# An antibody Fv against an Agrobacterium KTSC domain-containing protein

Burying a greasy side chain is usually favorable, but burying a charged one costs it the surrounding water and calls for a polar partner. This site on a KTSC domain-containing protein from Agrobacterium presents both kinds close together, across helix, strands and loops, and an antibody must accommodate them at once.

Target sequence: MIIKETDRFLKTEEEHEVYVIYWVDGVRHYYIIPKGFDGFSARRDRDNISVVDNRISKGFRLIRSSSGNDMLLHEALLEGDLLDRLLEPQDPEAVQEFKKKLELNDEKPALF

Starting Fv: VH: QVQLQQSGAELVKPGASVKLSCKASGYTSTSGAMNWVRQRPEQGLEWIGWIRPSSGSTQYNEKFKGKATLTTDTSSSTAYMQLSRLTSEDSAVYFCARRSFLEDGTYWGQGTLVTVSA VL: DIVMTQSPATLSVTPGDRVSLSCRASQSINNYLHWYQQKSHESPRLLIKYMSIRVSGIPSRFSGSGSGSDFTLSINSVEPEDVGVYYCQNTYGRTSTFGAGTKLELK

Predicted complex (target, then binder):
């Protein structure tokens, strides 16, 4: 999934790949990795956000948080402590570790 | 549920050291970092530092470098903070606190009162 | 070091009032801003995480908003049990800082 974010002050647009969708009180929160950032940043679904690619890549899993909120996230984030290291406290090595796992997952042959 | 149980109150003399403990239970991984926070009487919250149990890595508030030392024992799920060269300004309640993204909250210990008195 | 500035220091309210508590960071911290409530003789309680996400079990009268350095906690109708001190926390990058707190009290 790819979203487009508009900055009304700078009149710019940025596209972001989405790695987590978290529904809180029926509102989507998109987790992205901004350019030059060492982890995730959340974007609440608002009028400056639009979905420009609605396809969900293979390897995403639907789970429920301990609070009962639905989450859609890539399965690589469920390995070890990678999800927390992308959030806080951020581990600068976590972004590269995550991207490497995404590349390996995309290269896996279909079972059929 | 995650529960954080802290060690009991400490009464110590100026110049002494104390080692506080925070035992975690009720979670399935070592993910997240254990944070330590000071609250002096009628004052706000001060972040001291964190330790990541999975790696032993730490980060400190500059104000507490040389004052606080954070360690863990993963076999007992216990985090420790040693406070050195105590003065009356170190008299406070000390909290441990932990958040993990899949756990929908920040879990706080009950606090440990440290009193530094001549 | 990122300094978090909370205002006002004290807010005297009547039940039913709509109130806003301000928290300002000395630099952009993206959405790495969390709000806590601390009642007398208790540990802090997380209300809002990542600027605007209400934690499960927190009443819908609480909401968070803002931008990279300027943040607001809103209570749209204050209840008597909301008395306490409210802290914002920055967790941007590898360090953390708290604001000095806003005390919410009844008139």

All structures and outcomes here come from computed predictions of the interface, with no affinity measured. Binder residues carry H: for the heavy chain or L: for the light chain, and target residues have no prefix. Numbering is sequential along each chain and follows no antibody scheme. Each step modifies the parent, meaning the best design so far.

## CDR-H2 and the target's proline loop

What does R to M at position H:52 do? Predicted binding is greatly reduced, and the starting design stays the parent. The arginine rests against P89 and hydrogen-bonds to its backbone, whereas methionine lies against R85 and cannot donate such a bond. H:S31, H:G32 and H:S100 also lose their hydrogen bonds to D84, suggesting that the disturbance spreads to neighboring loops.

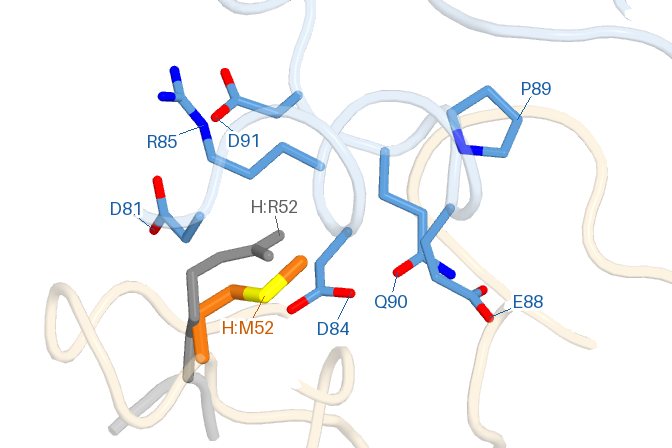
R to M at position H:52, with the old side chain gray, the new one orange, and target residues including D84, R85 and P89 blue. The close-ups each come from a single predicted structure, whose polar contacts are dashed; the text goes by what most predictions agree on, which may be fewer bonds.

## CDR-L1 and other rim positions

How does the design respond to N to D at position L:30? Predicted binding is improved, and this variant becomes the parent. The asparagine touches F37, while the aspartate hydrogen-bonds to S41, sits against it and forms a salt bridge with R43. Since the two side chains are nearly the same size, the negative charge probably suits this polar strand.

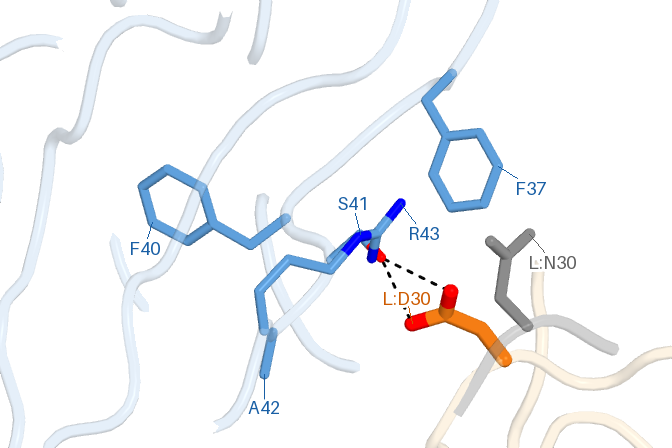
N to D at position L:30, beside target F37, S41 and R43.

What follows from combining S to G at position H:31, Y to K at position L:32 and R to Q at position L:94? Together they improve predicted binding, and all three are carried forward. Glycine gives up a hydrogen bond to D84, but H:S29 gains one. Lysine keeps the tyrosine's bond to the F40 backbone while dropping its contacts with L87 and Q90. Position L:94 only grazes the target with either residue, and H:L102 gains a backbone bond to S66. This step alone cannot assign the credit.

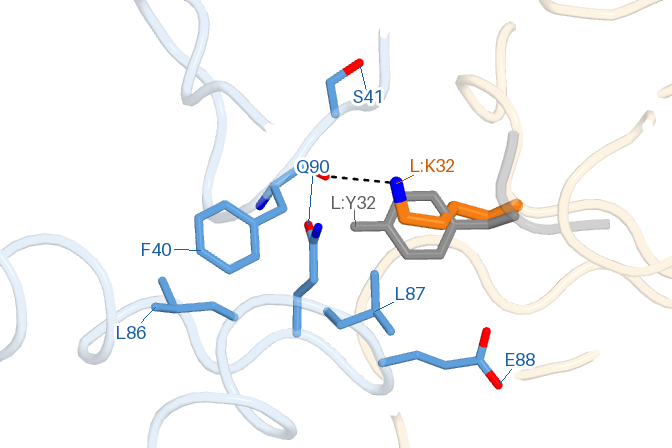
Y to K at position L:32, near target F40, L87, E88 and Q90.

## CDR-H3 and its light-chain neighbors

What happens with S to T at position H:100, D to L at position H:104 and I to V at position L:53? Predicted binding is reduced, so the parent stands. Threonine loses the serine's hydrogen bond to D84, and valine gives up the isoleucine's packing against V24 and H29. Leucine replaces none of the aspartate's bonds to Y22, S65 and the S67 backbone. Any of these losses could contribute.

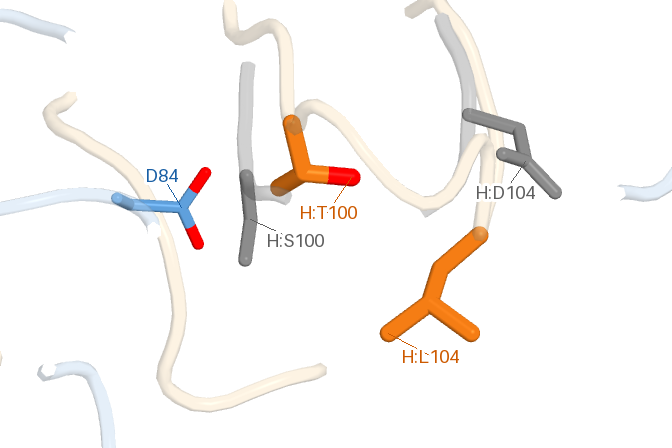
D to L at position H:104 and S to T at position H:100, with target D84 and the old binder overlaid on the new pose.

How does F to L at position H:101 fare? It reduces predicted binding and is set aside. Phenylalanine nestles among Y31, M71, L83 and L87, with its backbone bonded to D84. Leucine keeps only M71 and L83, which suggests that a smaller hydrophobic group leaves this pocket underfilled.

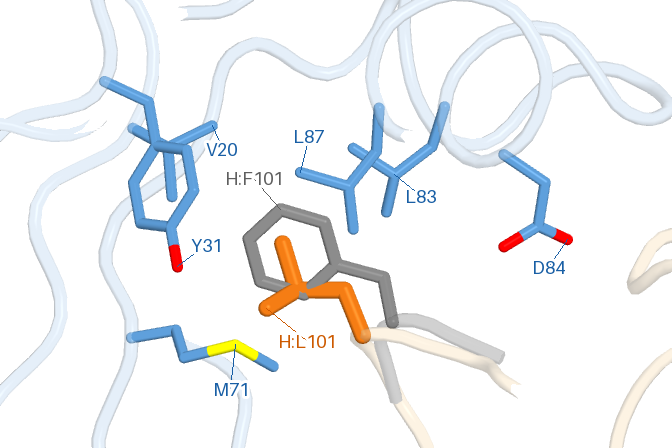
F to L at position H:101, among target Y31, M71, L83 and L87.

What is the effect of N to F at position L:31? Predicted binding is essentially unchanged, and the parent is kept. Asparagine merely brushes A42, while the ring lies against Y31, S41, A42 and L87. Meanwhile, the bonds from H:S29 to D84 and from L:K32 to F40 disappear, so gains and losses may cancel.

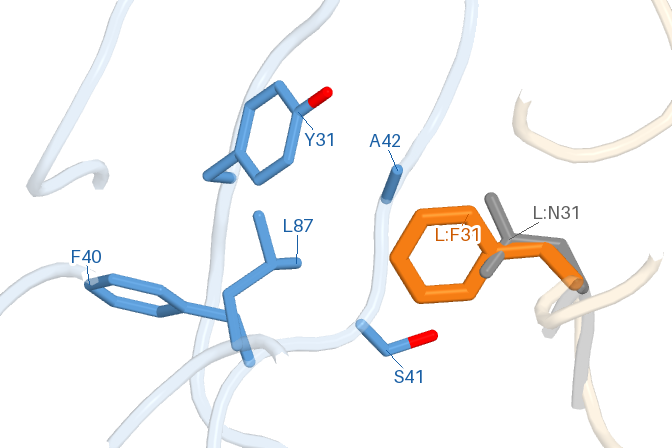
N to F at position L:31, beside target Y31, S41, A42 and L87.

What comes of E to L at position H:103? Predicted binding is reduced, and glutamate stays. Both residues bond to S66 through their own backbone, so the local contact does not explain the result. The cause may be indirect, since H:D104 loses its bond to the S67 backbone and L:H34 its bond to E88.

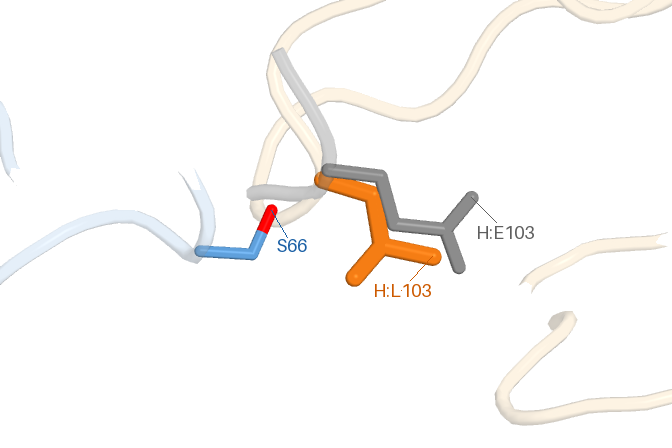
E to L at position H:103, with target S66.

## Around the acidic residues D81, D84 and E88

How do G to R at position H:31, S to G at position H:55 and R to I at position H:99 act together? They sharply reduce predicted binding, and none is kept. The new arginine bonds to the L78 backbone where glycine made little contact, and H:55 loses a faint touch on D81. Isoleucine removes the salt bridge from H:99 to E88. That is a plausible cost, although L:K32 forms its own bridge to E88 and the three effects cannot be separated.

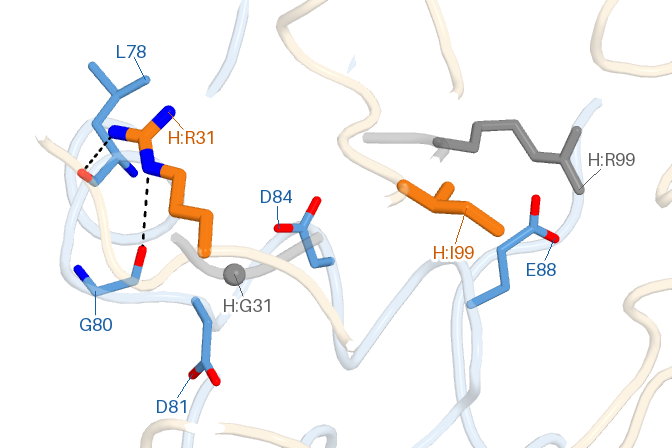
G to R at position H:31 and R to I at position H:99, with target L78, D81, D84 and E88.

What about G to S at position H:31, which restores the starting residue? Predicted binding is reduced, so glycine remains. Serine adds contact with D81 and a hydrogen bond to D84, while H:S29 loses its own bond to D84. This isolates glycine as preferable in this parent. The contacts do not show why, though its backbone freedom may help the loop settle.

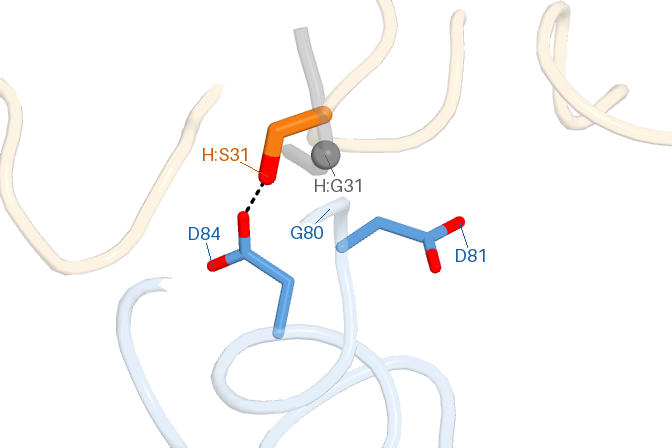
G to S at position H:31, near target G80, D81 and D84.

What results from A to Q at position H:33, R to Q at position H:52 and H to R at position L:34? Predicted binding is greatly reduced, and the parent stands. H:33 trades packing against P89 for a bond to its backbone, while H:52 leaves P89 and bonds to D81. L:34, already bonded to E88, now forms a salt bridge with it. These gains may not repay the lost proline packing and the bonds to D84 lost by H:G32 and H:S100.

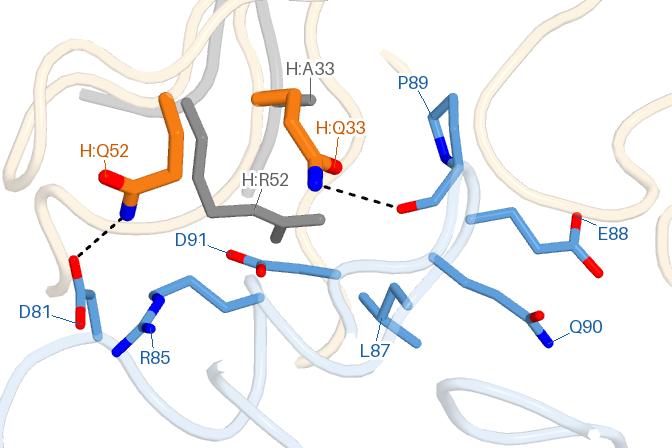
R to Q at position H:52 and A to Q at position H:33, near target D81, R85 and P89, with the old binder overlaid on the new pose.

## The light chain facing Y22 and E88

What does I to M at position L:53 bring? Predicted binding is improved, and methionine joins the parent. Its contacts are Y22 and N69, in place of the isoleucine's V24 and H29. H:F101 also gains contact with Y22, although some heavy-chain contacts with D81, D84 and P89 lapse. The longer, unbranched side chain probably fits this face of the strands more easily.

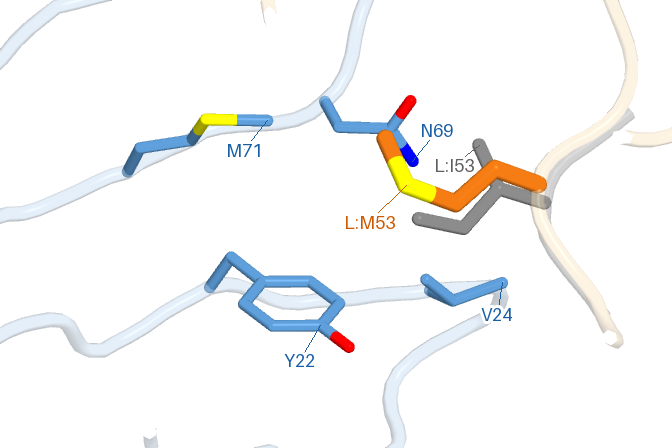
I to M at position L:53, near target Y22, V24 and N69, with the old binder overlaid on the new pose.

How does H to Y at position L:34 turn out? The substitution reduces predicted binding and is dropped. In this parent histidine scarcely reaches E88, whereas tyrosine presses against it and forms a hydrogen bond. However, H:F101 and L:N31 both lose contact with Y22, so the larger ring may disturb the fit elsewhere.

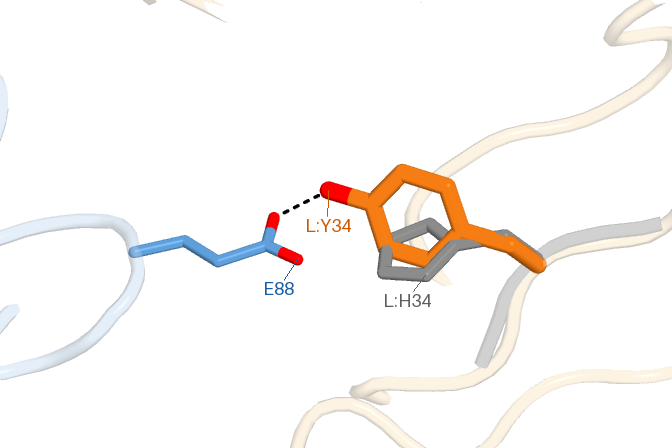
H to Y at position L:34, beside target E88, with the old binder overlaid on the new pose.

## CDR-H2, CDR-H3 and CDR-L3 against the target's loops

What happens with S to G at position H:54? Predicted binding is about the same, and serine is retained. Its hydrogen bond to D81 vanishes, while H:R52 regains packing against P89. The bond may be worth little, or the packing may offset its loss.

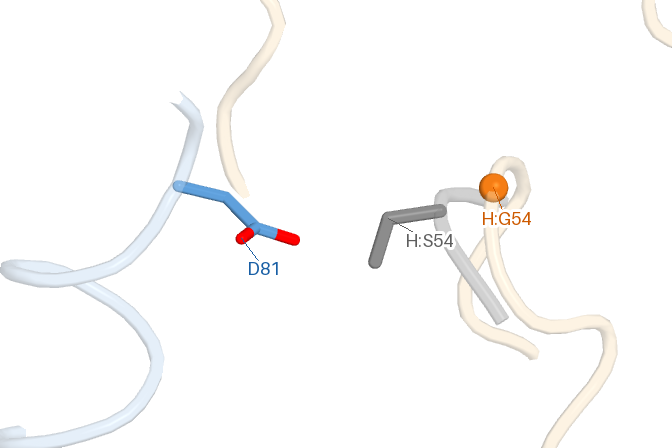
S to G at position H:54, with target D81.

What is the joint effect of D to Y at position H:104, Y to T at position L:92 and G to N at position L:93? Predicted binding is strongly reduced, and all three are discarded. The new tyrosine lies against S67 and N69 without the aspartate's hydrogen bonds to S66 and S67. L:92 loses F37, and L:93 loses its backbone bond to Q90. With separate regions disrupted, no single substitution can be blamed.

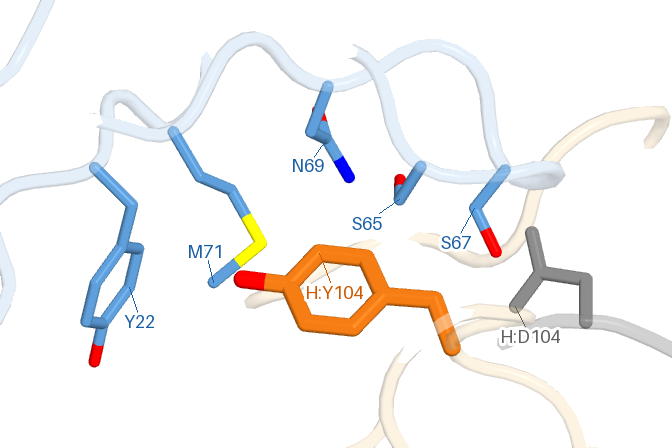
D to Y at position H:104, near target S65, S67 and N69, with the old binder overlaid on the new pose.

Where do R to H at position H:52, M to V at position L:53 and G to Y at position L:93 lead? They greatly reduce predicted binding, leaving the parent in place. Histidine keeps the bond to the P89 backbone and adds packing, and tyrosine keeps the backbone bond to Q90 while reaching D38. Valine touches V24 instead of Y22 and N69, and L:N31 loses Y22 and A42. Those losses may matter, but the contacts do not clearly explain so large a drop.

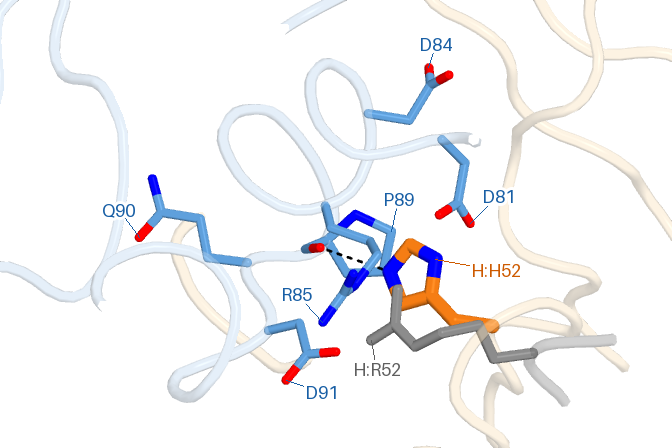
R to H at position H:52, near target D84, R85 and P89.

## The polar strand and the hydrophobic surfaces

What does D to A at position L:30 do? Predicted binding is greatly reduced, so aspartate stays. Alanine touches F37 but cannot reproduce the hydrogen bonds to S41 and the A42 backbone, and the binder shifts on the target. Together with the earlier comparison to asparagine, this suggests that the carboxylate anchors the light chain.

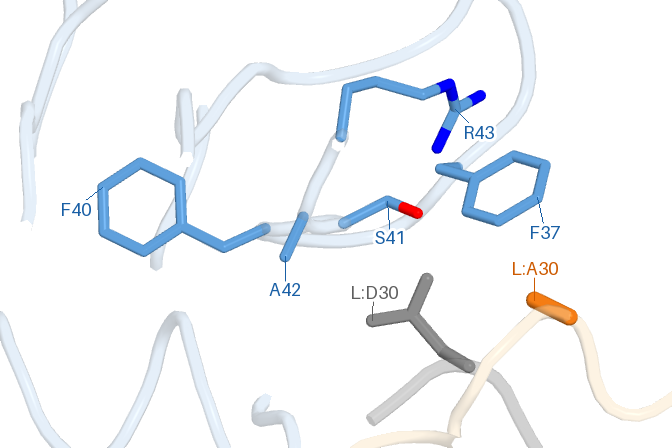
D to A at position L:30, beside target F37, S41, A42 and R43.

How does A to I at position H:33 fare? Predicted binding is reduced, and alanine is kept. Both residues rest against P89, so the added bulk finds no new partner. It may instead nudge CDR-H3, where H:F101 loses Y22 and H:D104 loses its bond to the S67 backbone.

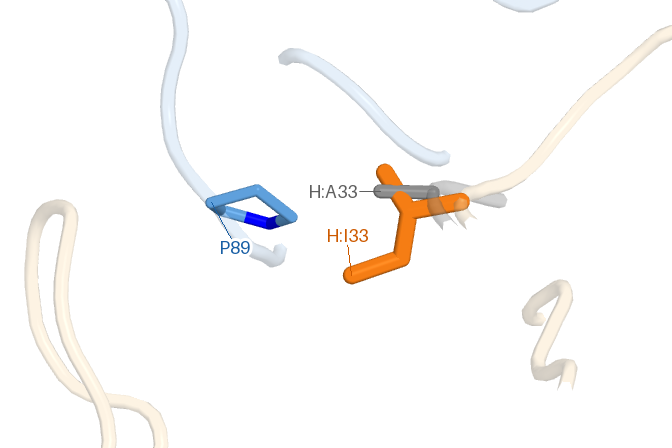
A to I at position H:33, with target P89.

What follows from F to D at position H:101? Predicted binding is sharply reduced, and the substitution is rejected. Aspartate bonds to Y31 and touches L87, but gives up Y22, M71, L83 and the backbone bond to D84. It probably underfills the pocket, as leucine appears to, with the added cost of burying a charge.

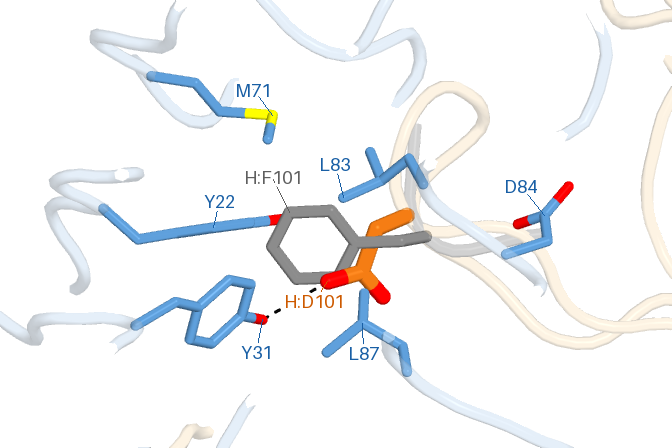
F to D at position H:101, among target Y22, Y31, M71, L83 and L87.

## The whole interface

The best design has greatly improved predicted binding over the start. It carries S to G at position H:31, N to D at position L:30, Y to K at position L:32, I to M at position L:53 and R to Q at position L:94.

Final Fv: VH: QVQLQQSGAELVKPGASVKLSCKASGYTSTGGAMNWVRQRPEQGLEWIGWIRPSSGSTQYNEKFKGKATLTTDTSSSTAYMQLSRLTSEDSAVYFCARRSFLEDGTYWGQGTLVTVSA VL: DIVMTQSPATLSVTPGDRVSLSCRASQSIDNKLHWYQQKSHESPRLLIKYMSMRVSGIPSRFSGSGSGSDFTLSINSVEPEDVGVYYCQNTYGQTSTFGAGTKLELK

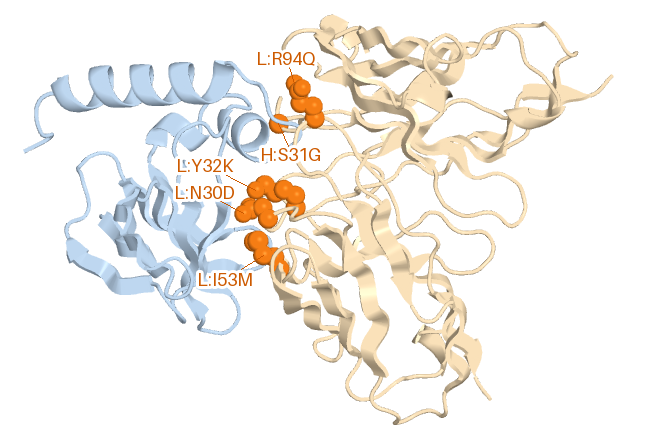
The final complex, with the target pale blue, the binder pale orange and the side chains that differ from the start as orange spheres.

The predictions favor a large hydrophobic ring at H:101, filling the pocket of Y22, Y31, M71, L83 and L87, with H:L102 packed alongside. They also favor aspartate at L:30 against S41 and A42, flexible methionine at L:53 against Y22 and N69, and arginine at H:52 reaching the P89 backbone. Small residues are preferred at H:31 and H:33, and glutamate over leucine at H:103.

H:R99 at E88, H:D104 at S66 and S67, L:Y92 at F37 and L:G93 at Q90 look worth keeping, though they are altered only in combinations. The separate contributions of L:K32 and L:Q94 are likewise unknown. L:31 and H:54 each tolerate the one substitution tried.

The predictions argue against shrinking or charging H:101, removing the carboxylate at L:30, and adding bulk at H:33 or L:34. A new local contact often comes with losses elsewhere, so each substitution is best judged across the whole interface.